# Shaping a helical minibinder against gastrotropin

The target is gastrotropin, an intracellular carrier of bile acids: MAFTGKYETESEKNYDEFMKRLGLSSDRIEKGRNFKVISEIQQDGQNFTWSQHYPGGHSISNNFTIGKETEMETVGNKKFKVTVKMEGGKVVVDSANYHHTVEIVDGKLVEVSTFGGVIYERVSKKVA

The starting design is a minibinder of 63 residues: MSLWELFQRRMNRFFDDLVRENGESPETRLAVDLILVPPPPQLFGIAYFEAKEELAAEEAANQ

Co-folded model of the target and the binder:
């Protein structure tokens, strides 16, 4: 399936601006700049398992089905409900104050997040 | 408290503050929750590194 794979971030646009919008100081922004995680996606039709694997062996995973309201869990162990959409080949999460899209472009995972008027792009290469 | 639990607490505190600073509402809470799944890796790294420093300082103080 198109999204299945393991991905590692290789480039970004507006990282500094996005983190400042989230309230982080310039010093903290620099300390985090090169931190990496592995994102793992398993796609079976409209069913997704989306995982992030962190240093120290911890992982957070969420399962969802396109078009179906799903309970998700944040990295902070908080639960909430969301419906994930598919539009023109993009996985889309949309709310009044946050917009997030994910697509595959030339075999790379391209994520675009919008919060507080700031648009942040992250491009990740497939590593497995 | 484990490193992971301390990290999770720091992440939750950060995003609760973000909700408060942007006007508490169900819409703002949803937006912030969505940033946490999945957060930009760098935000995780900052909170994770700071949690490691905090834990190390606590262990040293208890020596």
């Amino acid at each position: 399936m198109a999204f299945t794979g393991k991905y590692e971030t290789e480039s970004e646009k507006n990282y500094d601006e996005f983190m400042k919008r989230l309230g982080l100081s310039s010093d903290r922004i620099e300390k985090g700049r090169n931190f990496k995680v592995i994102s793992e996606i398993q796609q079976d039709g409209q069913n997704f398992t989306w995982s992030q694997h962190y240093p120290g062996g911890h992982s957070i995973s969420n399962n969802f089905t396109i078009g179906k309201e799903t309970e998700m869990e944040t990295v902070g162990n908080k639960k909430f409900k969301v419906t994930v959409k598919m539009e023109g080949g993009k996985v889309v999460v949309d709310s009044a104050n946050y917009h997030h899209t994910v697509e595959i472009v030339d075999g790379k995972l391209v994520e675009v997040s919008t919060f507080g008027g700031v648009i942040y792009e992250r491009v990740s290469k497939k590593v497995a | 408290m484990s490193l992971w639990e301390l990290f999770q607490r720091r992440m939750n505190r950060f995003f609760d503050d973000l909700v408060r600073e942007n006007g508490e509402s169900p819409e703002t809470r949803l937006a912030v929750d969505l940033i946490l799944v999945p957060p930009p890796p760098q935000l995780f790294g900052i909170a994770y590194f700071e949690a490691k420093e905090e834990l190390a300082a606590e262990e040293a103080a208890n020596q």

The binder's first helix lies along the target loop containing Val75 and Gly76, and its second runs past target Phe80 and Tyr98. The turn that follows reaches toward target Tyr120 and Arg122, and the third helix passes target Arg28 and Lys31. All structures and binding outcomes here are a model's predictions, and none has been measured in an experiment.

## The first and third helices

Trial 1 changes binder glutamine 8 to phenylalanine, and predicted binding stays about the same. The glutamine, on the first helix, hydrogen bonds to the backbone of target Val75. The ring rests against that valine instead, while binder Leu36 picks up a backbone bond to it, which may offset the loss. The mutation is not kept.

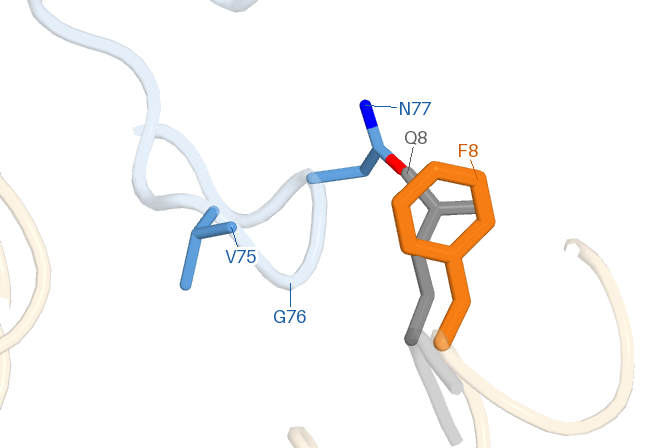
Binder glutamine 8 to phenylalanine beside target Val75, Gly76 and Asn77, with the old side chain gray, the new one orange and the target residues blue. Each close-up shows one of several predicted models, with close polar atoms joined by dashes; a bond that most other predictions lack is treated as absent in the text.

In trial 2, binder asparagine 12 to leucine makes no real difference to modelled binding. Leucine still touches target Gly76 and Lys78 but cannot hydrogen bond to the glycine's backbone. A new salt bridge between binder Asp33 and target Lys78 may compensate. Asn12 stays.

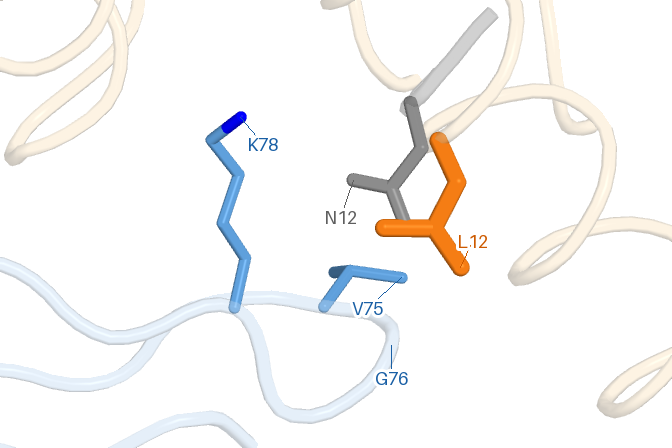
Binder asparagine 12 to leucine, with target Val75, Gly76 and Lys78.

Trial 3, binder phenylalanine 49 to glutamate, leaves the design about as likely to bind, by the model. On the third helix, the ring lies against target Lys31. Glutamate could in principle pair with that lysine, but it hardly reaches it, and the mutation is dropped.

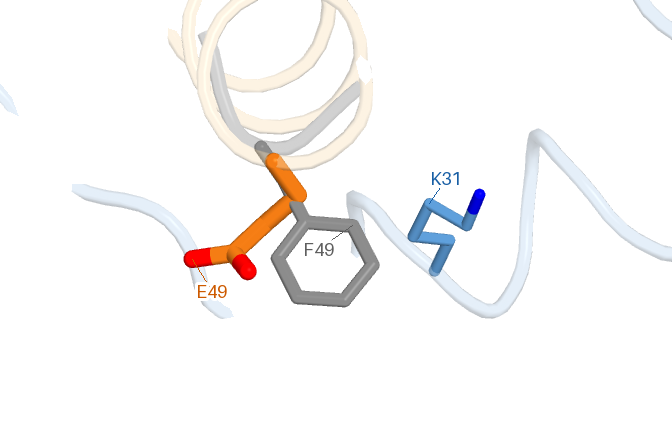
Binder phenylalanine 49 to glutamate, next to target Lys31.

Trial 4 takes binder glutamine 8 to isoleucine, with little effect on the prediction. Like phenylalanine, isoleucine trades the hydrogen bond for nonpolar contact with target Val75, suggesting that the bond is dispensable. The starting design remains the best so far.

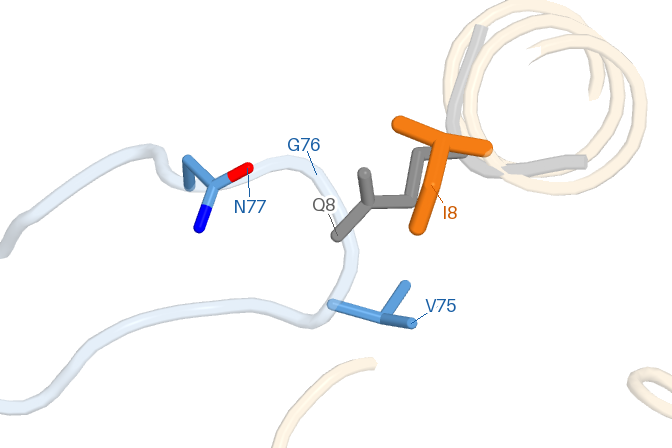
Binder glutamine 8 to isoleucine, with target Val75, Gly76 and Asn77.

## The turn and its flanks

Trial 5 combines binder proline 39 to tyrosine with isoleucine 46 to leucine, and the pair is predicted to weaken binding. Beforehand, Pro39 in the turn only grazes target Gln52 and Arg122, while Ile46 sits against target Arg28 and Gly32. The model cannot place the mutant reliably, so there are no new contacts to read. Tyrosine may be too bulky for the turn, but either mutation could be responsible, and neither is kept.

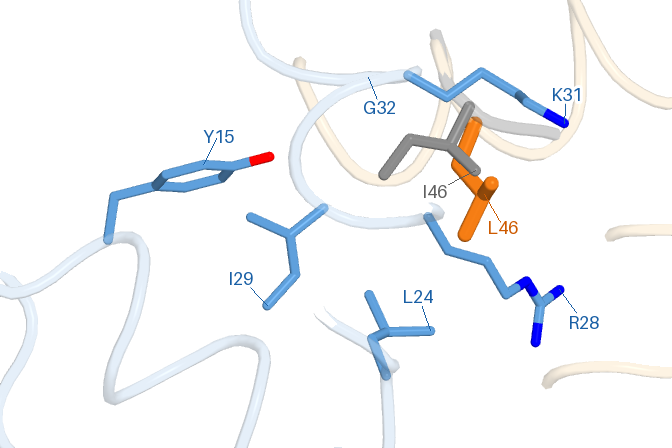
Binder isoleucine 46 to leucine, among target residues including Leu24, Arg28 and Gly32.

Trial 6 pairs binder proline 38 to phenylalanine with phenylalanine 44 to glutamine. Together they are predicted to strengthen binding greatly. At the end of the second helix, Pro38 touches target Gln52, whereas the new ring reaches a largely hydrophobic pocket of target Trp50, Met72, Val93 and His100. On the third helix, Gln44 gives up the old ring's contact with target Val75, meets Phe35 and hydrogen bonds to Gln52 and Tyr54. Filling the pocket and satisfying polar groups could both help, and the trial does not separate them. Both mutations go forward.

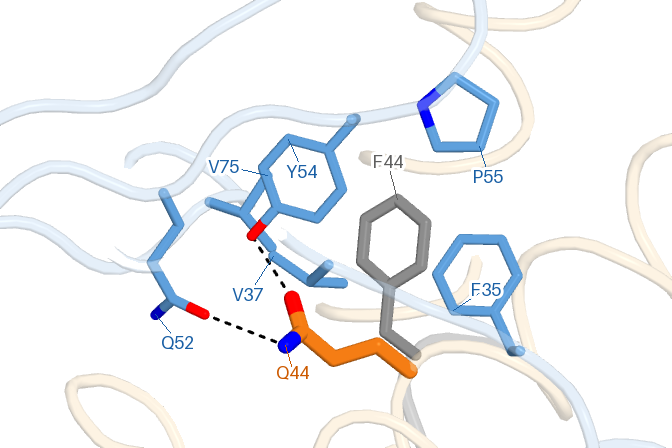
Binder phenylalanine 44 to glutamine, with target residues including Phe35, Gln52, Tyr54 and Val75.

## Around target Gly76 and Lys31

In trial 7, binder asparagine 12 to histidine is predicted to boost binding. Histidine makes the same hydrogen bond to the backbone of target Gly76, so the local contacts do not explain the gain. Elsewhere, binder Leu36 meets target Thr74 and binder Pro39 meets target Gln52, perhaps reflecting a small change in seating. His12 joins the best design so far.

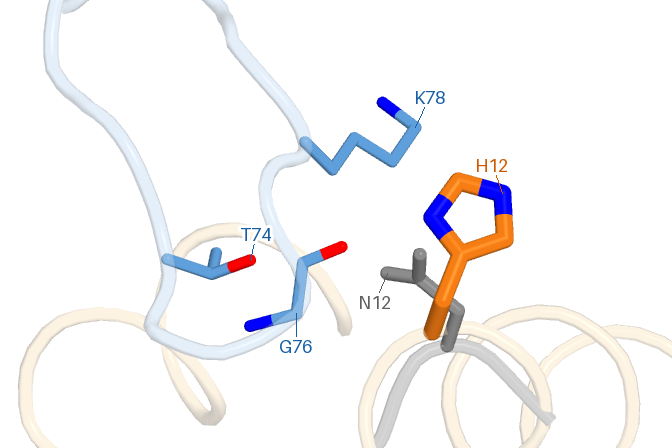
Binder asparagine 12 to histidine, near target Thr74, Gly76 and Lys78.

Trial 8 changes binder methionine 11 to leucine, and this variant is predicted to bind much more weakly. Leucine keeps the contact with target Val75 and adds Gly76, while contacts shift along the first two helices, with binder Leu30 leaving target Phe80, for example. Leucine's shape may suit the loop less well, but the contacts do not account for so large a loss. Met11 is retained.

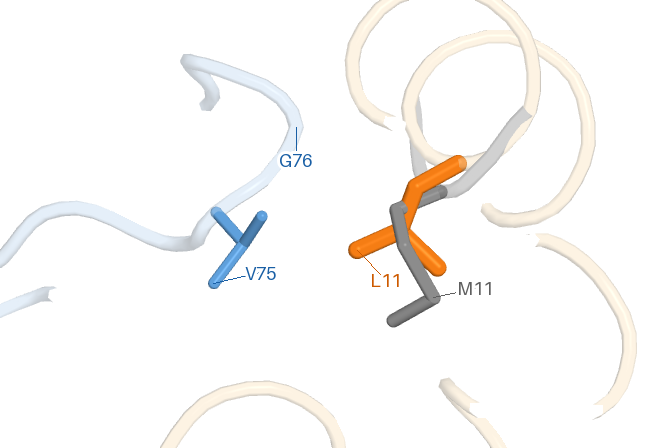
Binder methionine 11 to leucine, against target Val75 and Gly76.

Trial 9, binder phenylalanine 49 to tyrosine, leaves predicted binding essentially unchanged. Either ring lies against target Lys31 and Phe35, and the added hydroxyl finds no hydrogen bond partner on the target. The mutation is set aside.

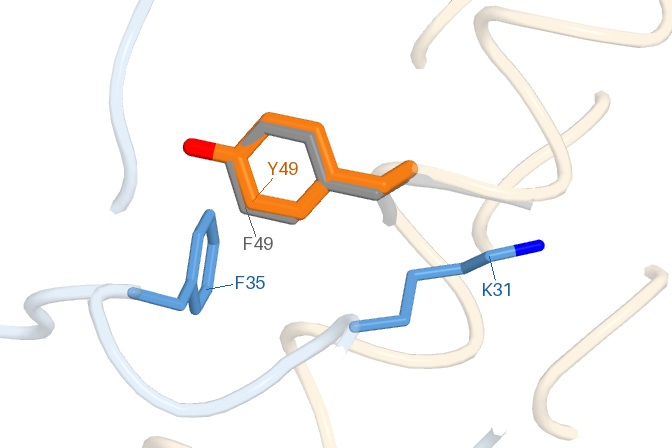
Binder phenylalanine 49 to tyrosine, with target Lys31 and Phe35.

With binder histidine 12 to lysine in trial 10, the model expects much the same binding. Lysine stays against target Gly76 without the hydrogen bond, which argues that this bond is not the source of histidine's advantage. His12 remains.

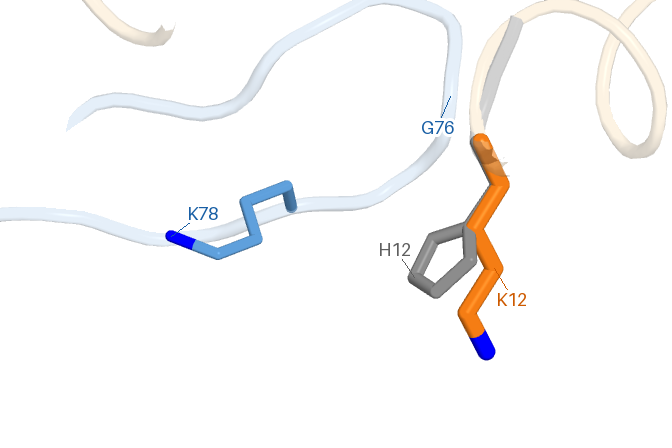
Binder histidine 12 to lysine, beside target Gly76 and Lys78.

Trial 11 takes binder methionine 11 to phenylalanine, and predicted binding holds level. The ring touches target Val75 and Gly76 just as leucine does, so neither bulk alone nor touching the glycine explains leucine's penalty. A new salt bridge from binder Asp17 to target Arg28 may balance contacts lost elsewhere. The design keeps methionine.

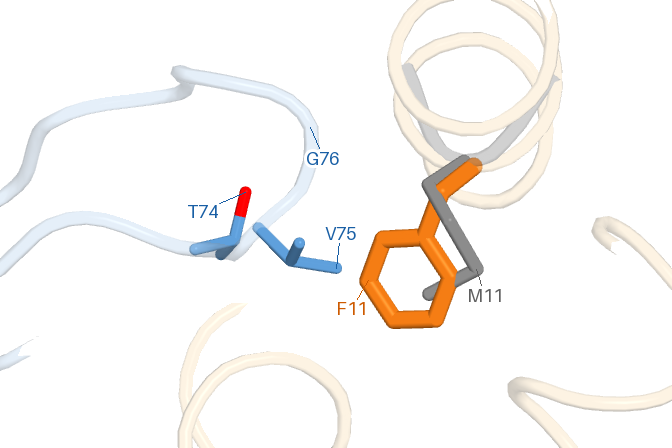
Binder methionine 11 to phenylalanine, with target Thr74, Val75 and Gly76.

## Target Arg122 and the target's helices

In trial 12, binder proline 40 to glutamate is predicted to diminish binding sharply. The proline sits in the turn against target Met19 and Tyr120. Glutamate keeps those neighbours, hydrogen bonds to target Ser113 and Tyr120, and forms a salt bridge with Arg122, although binder Gln44 loses its bond to target Gln52. The new interactions look attractive, but burying a carboxylate and giving up proline's rigidity may cost more than they return. Pro40 stays.

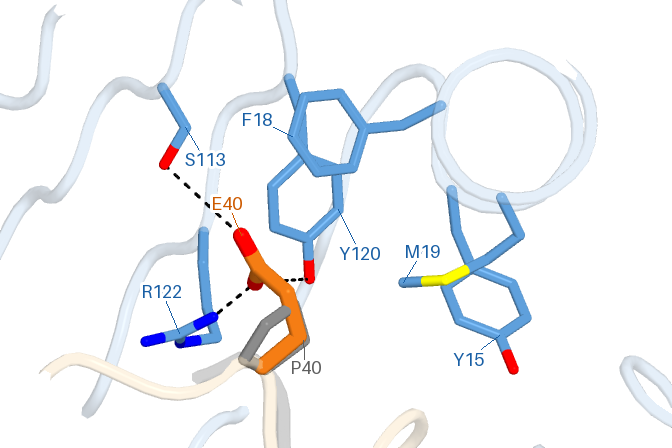
Binder proline 40 to glutamate, among target residues including Met19, Ser113, Tyr120 and Arg122.

Trial 13 changes binder phenylalanine 49 to glutamine, with no appreciable shift in modelled binding. Glutamine loses target Phe35 but stays against Lys31, which gains a salt bridge with binder Glu50. The position appears not to need a ring, though the mutation is not carried forward.

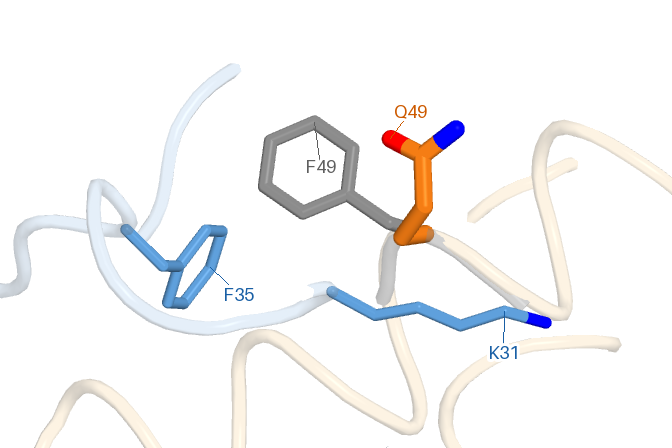
Binder phenylalanine 49 to glutamine, near target Lys31 and Phe35.

Trial 14, binder proline 39 to glycine, gives a design predicted to bind more tightly. Proline's contact with target Gln52 gives way to a hydrogen bond between the glycine backbone and target Arg122. Glycine allows backbone angles that proline forbids, which may let the turn settle with less strain. This becomes the best design so far.

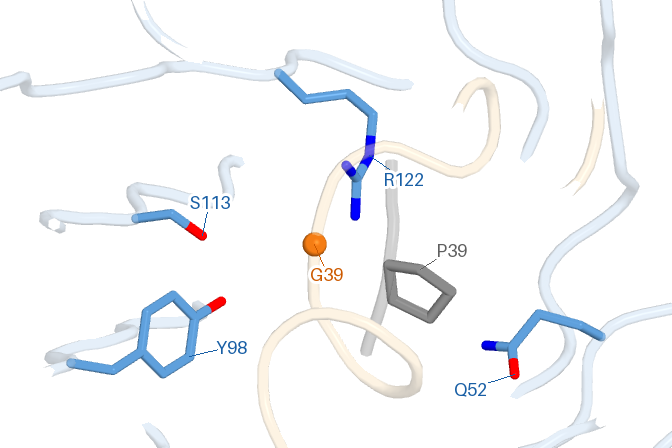
Binder proline 39 to glycine, with target Gln52, Tyr98, Ser113 and Arg122.

After binder glutamine 42 to valine in trial 15, the design is far less likely to bind, by the model. Early in the third helix, glutamine lies along target Tyr15, Gly32 and Arg33 and hydrogen bonds to Glu12. Valine gains target Met19 but loses both Arg33 and the bond. The site probably favors a longer, polar side chain, and valine's poor helix propensity may add to the cost. Gln42 is retained.

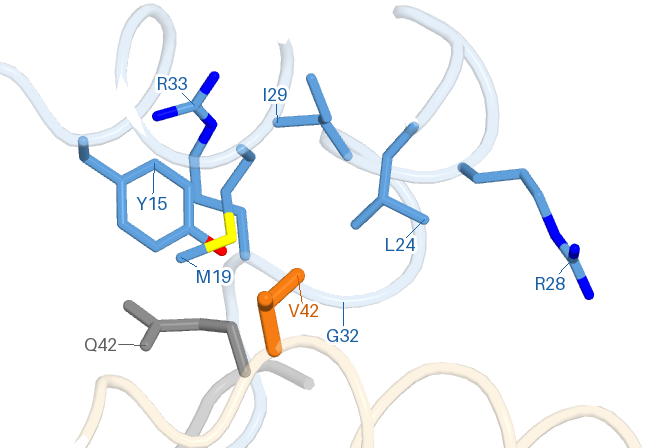
Binder glutamine 42 to valine, among target residues including Tyr15, Met19, Gly32 and Arg33.

## The second helix and the start of the third

Trial 16 takes binder phenylalanine 38 to tryptophan, and predicted binding is about equal. The indole keeps the same pocket contacts and also reaches target Phe64. There seems to be room for a larger ring but no reward for it, so Phe38 stays.

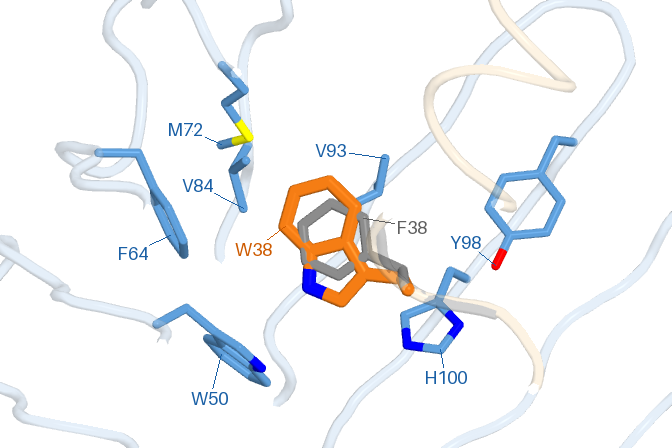
Binder phenylalanine 38 to tryptophan, with target residues including Trp50, Phe64, Met72, Val93 and His100.

In trial 17, binder glutamate 27 to valine is neutral in the model. Near the start of the second helix, valine keeps the contact with target Ala96 and adds Asn97, which binder Ala31 no longer touches. This looks like an even exchange, and it is not adopted.

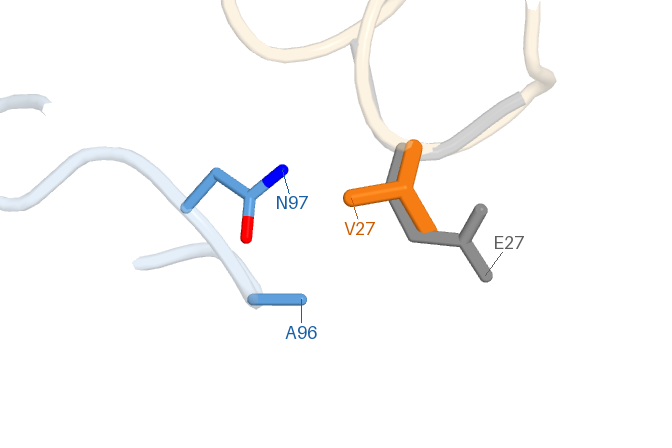
Binder glutamate 27 to valine, beside target Ala96 and Asn97.

Trial 18 changes binder proline 41 to aspartate, leaving expected binding about where it was. Proline touches target Val37 and Arg122, and aspartate keeps the first while forming a salt bridge with the second. The charge pair may only repay the cost of shedding water. Pro41 remains.

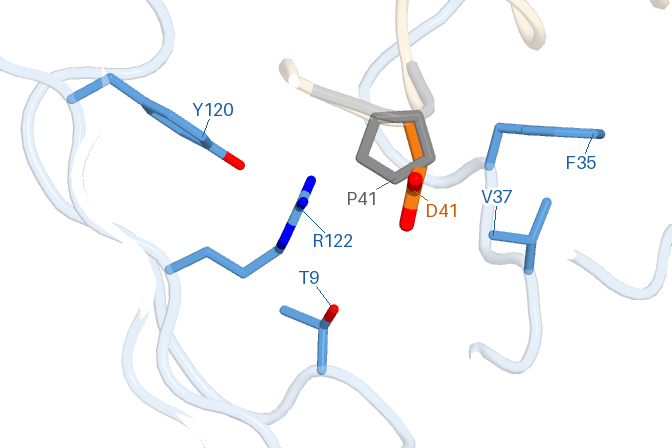
Binder proline 41 to aspartate, with target residues including Val37, Tyr120 and Arg122.

## The interface as a whole

The best design overall comes from trial 14 and is predicted to bind far more tightly than the start. It carries asparagine 12 to histidine, proline 38 to phenylalanine, proline 39 to glycine and phenylalanine 44 to glutamine.

Its sequence is: MSLWELFQRRMHRFFDDLVRENGESPETRLAVDLILVFGPPQLQGIAYFEAKEELAAEEAANQ

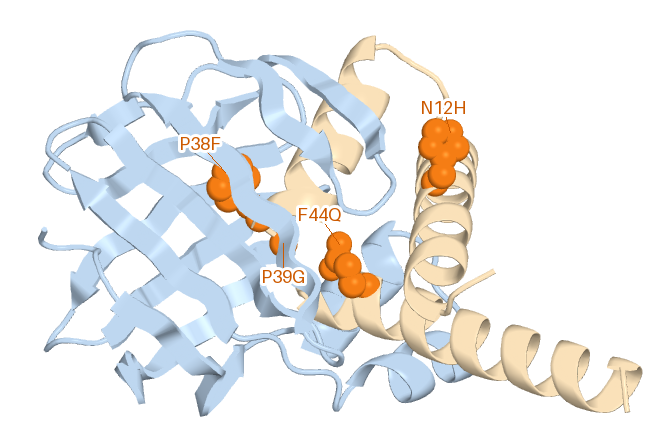
The whole final complex, with the target pale blue, the binder pale orange and the side chains that differ from the start as orange spheres.

The predictions favor a binder anchored around its turn, with an aromatic ring at position 38 in the pocket by target Trp50, glycine at 39 beside target Arg122, proline at 40 against target Met19 and Tyr120, and glutamine at 42 reaching target Glu12. Glutamine at 44 is supported only together with the ring at 38, and in the final model it touches target Tyr54 without its earlier hydrogen bonds. Binder Leu34 and Ile35 add hydrophobic contact around target Tyr98, though no trial tests them.

On the first helix, the model prefers methionine or phenylalanine at 11 and histidine or lysine at 12. Binder positions 8, 27, 41 and 49 tolerate the substitutions tried. The predictions argue against leucine at 11, glutamate at 40, valine at 42, and tyrosine at 39 combined with leucine at 46. They also give no reason to add an acid opposite target Arg122, since neither such salt bridge improves predicted binding.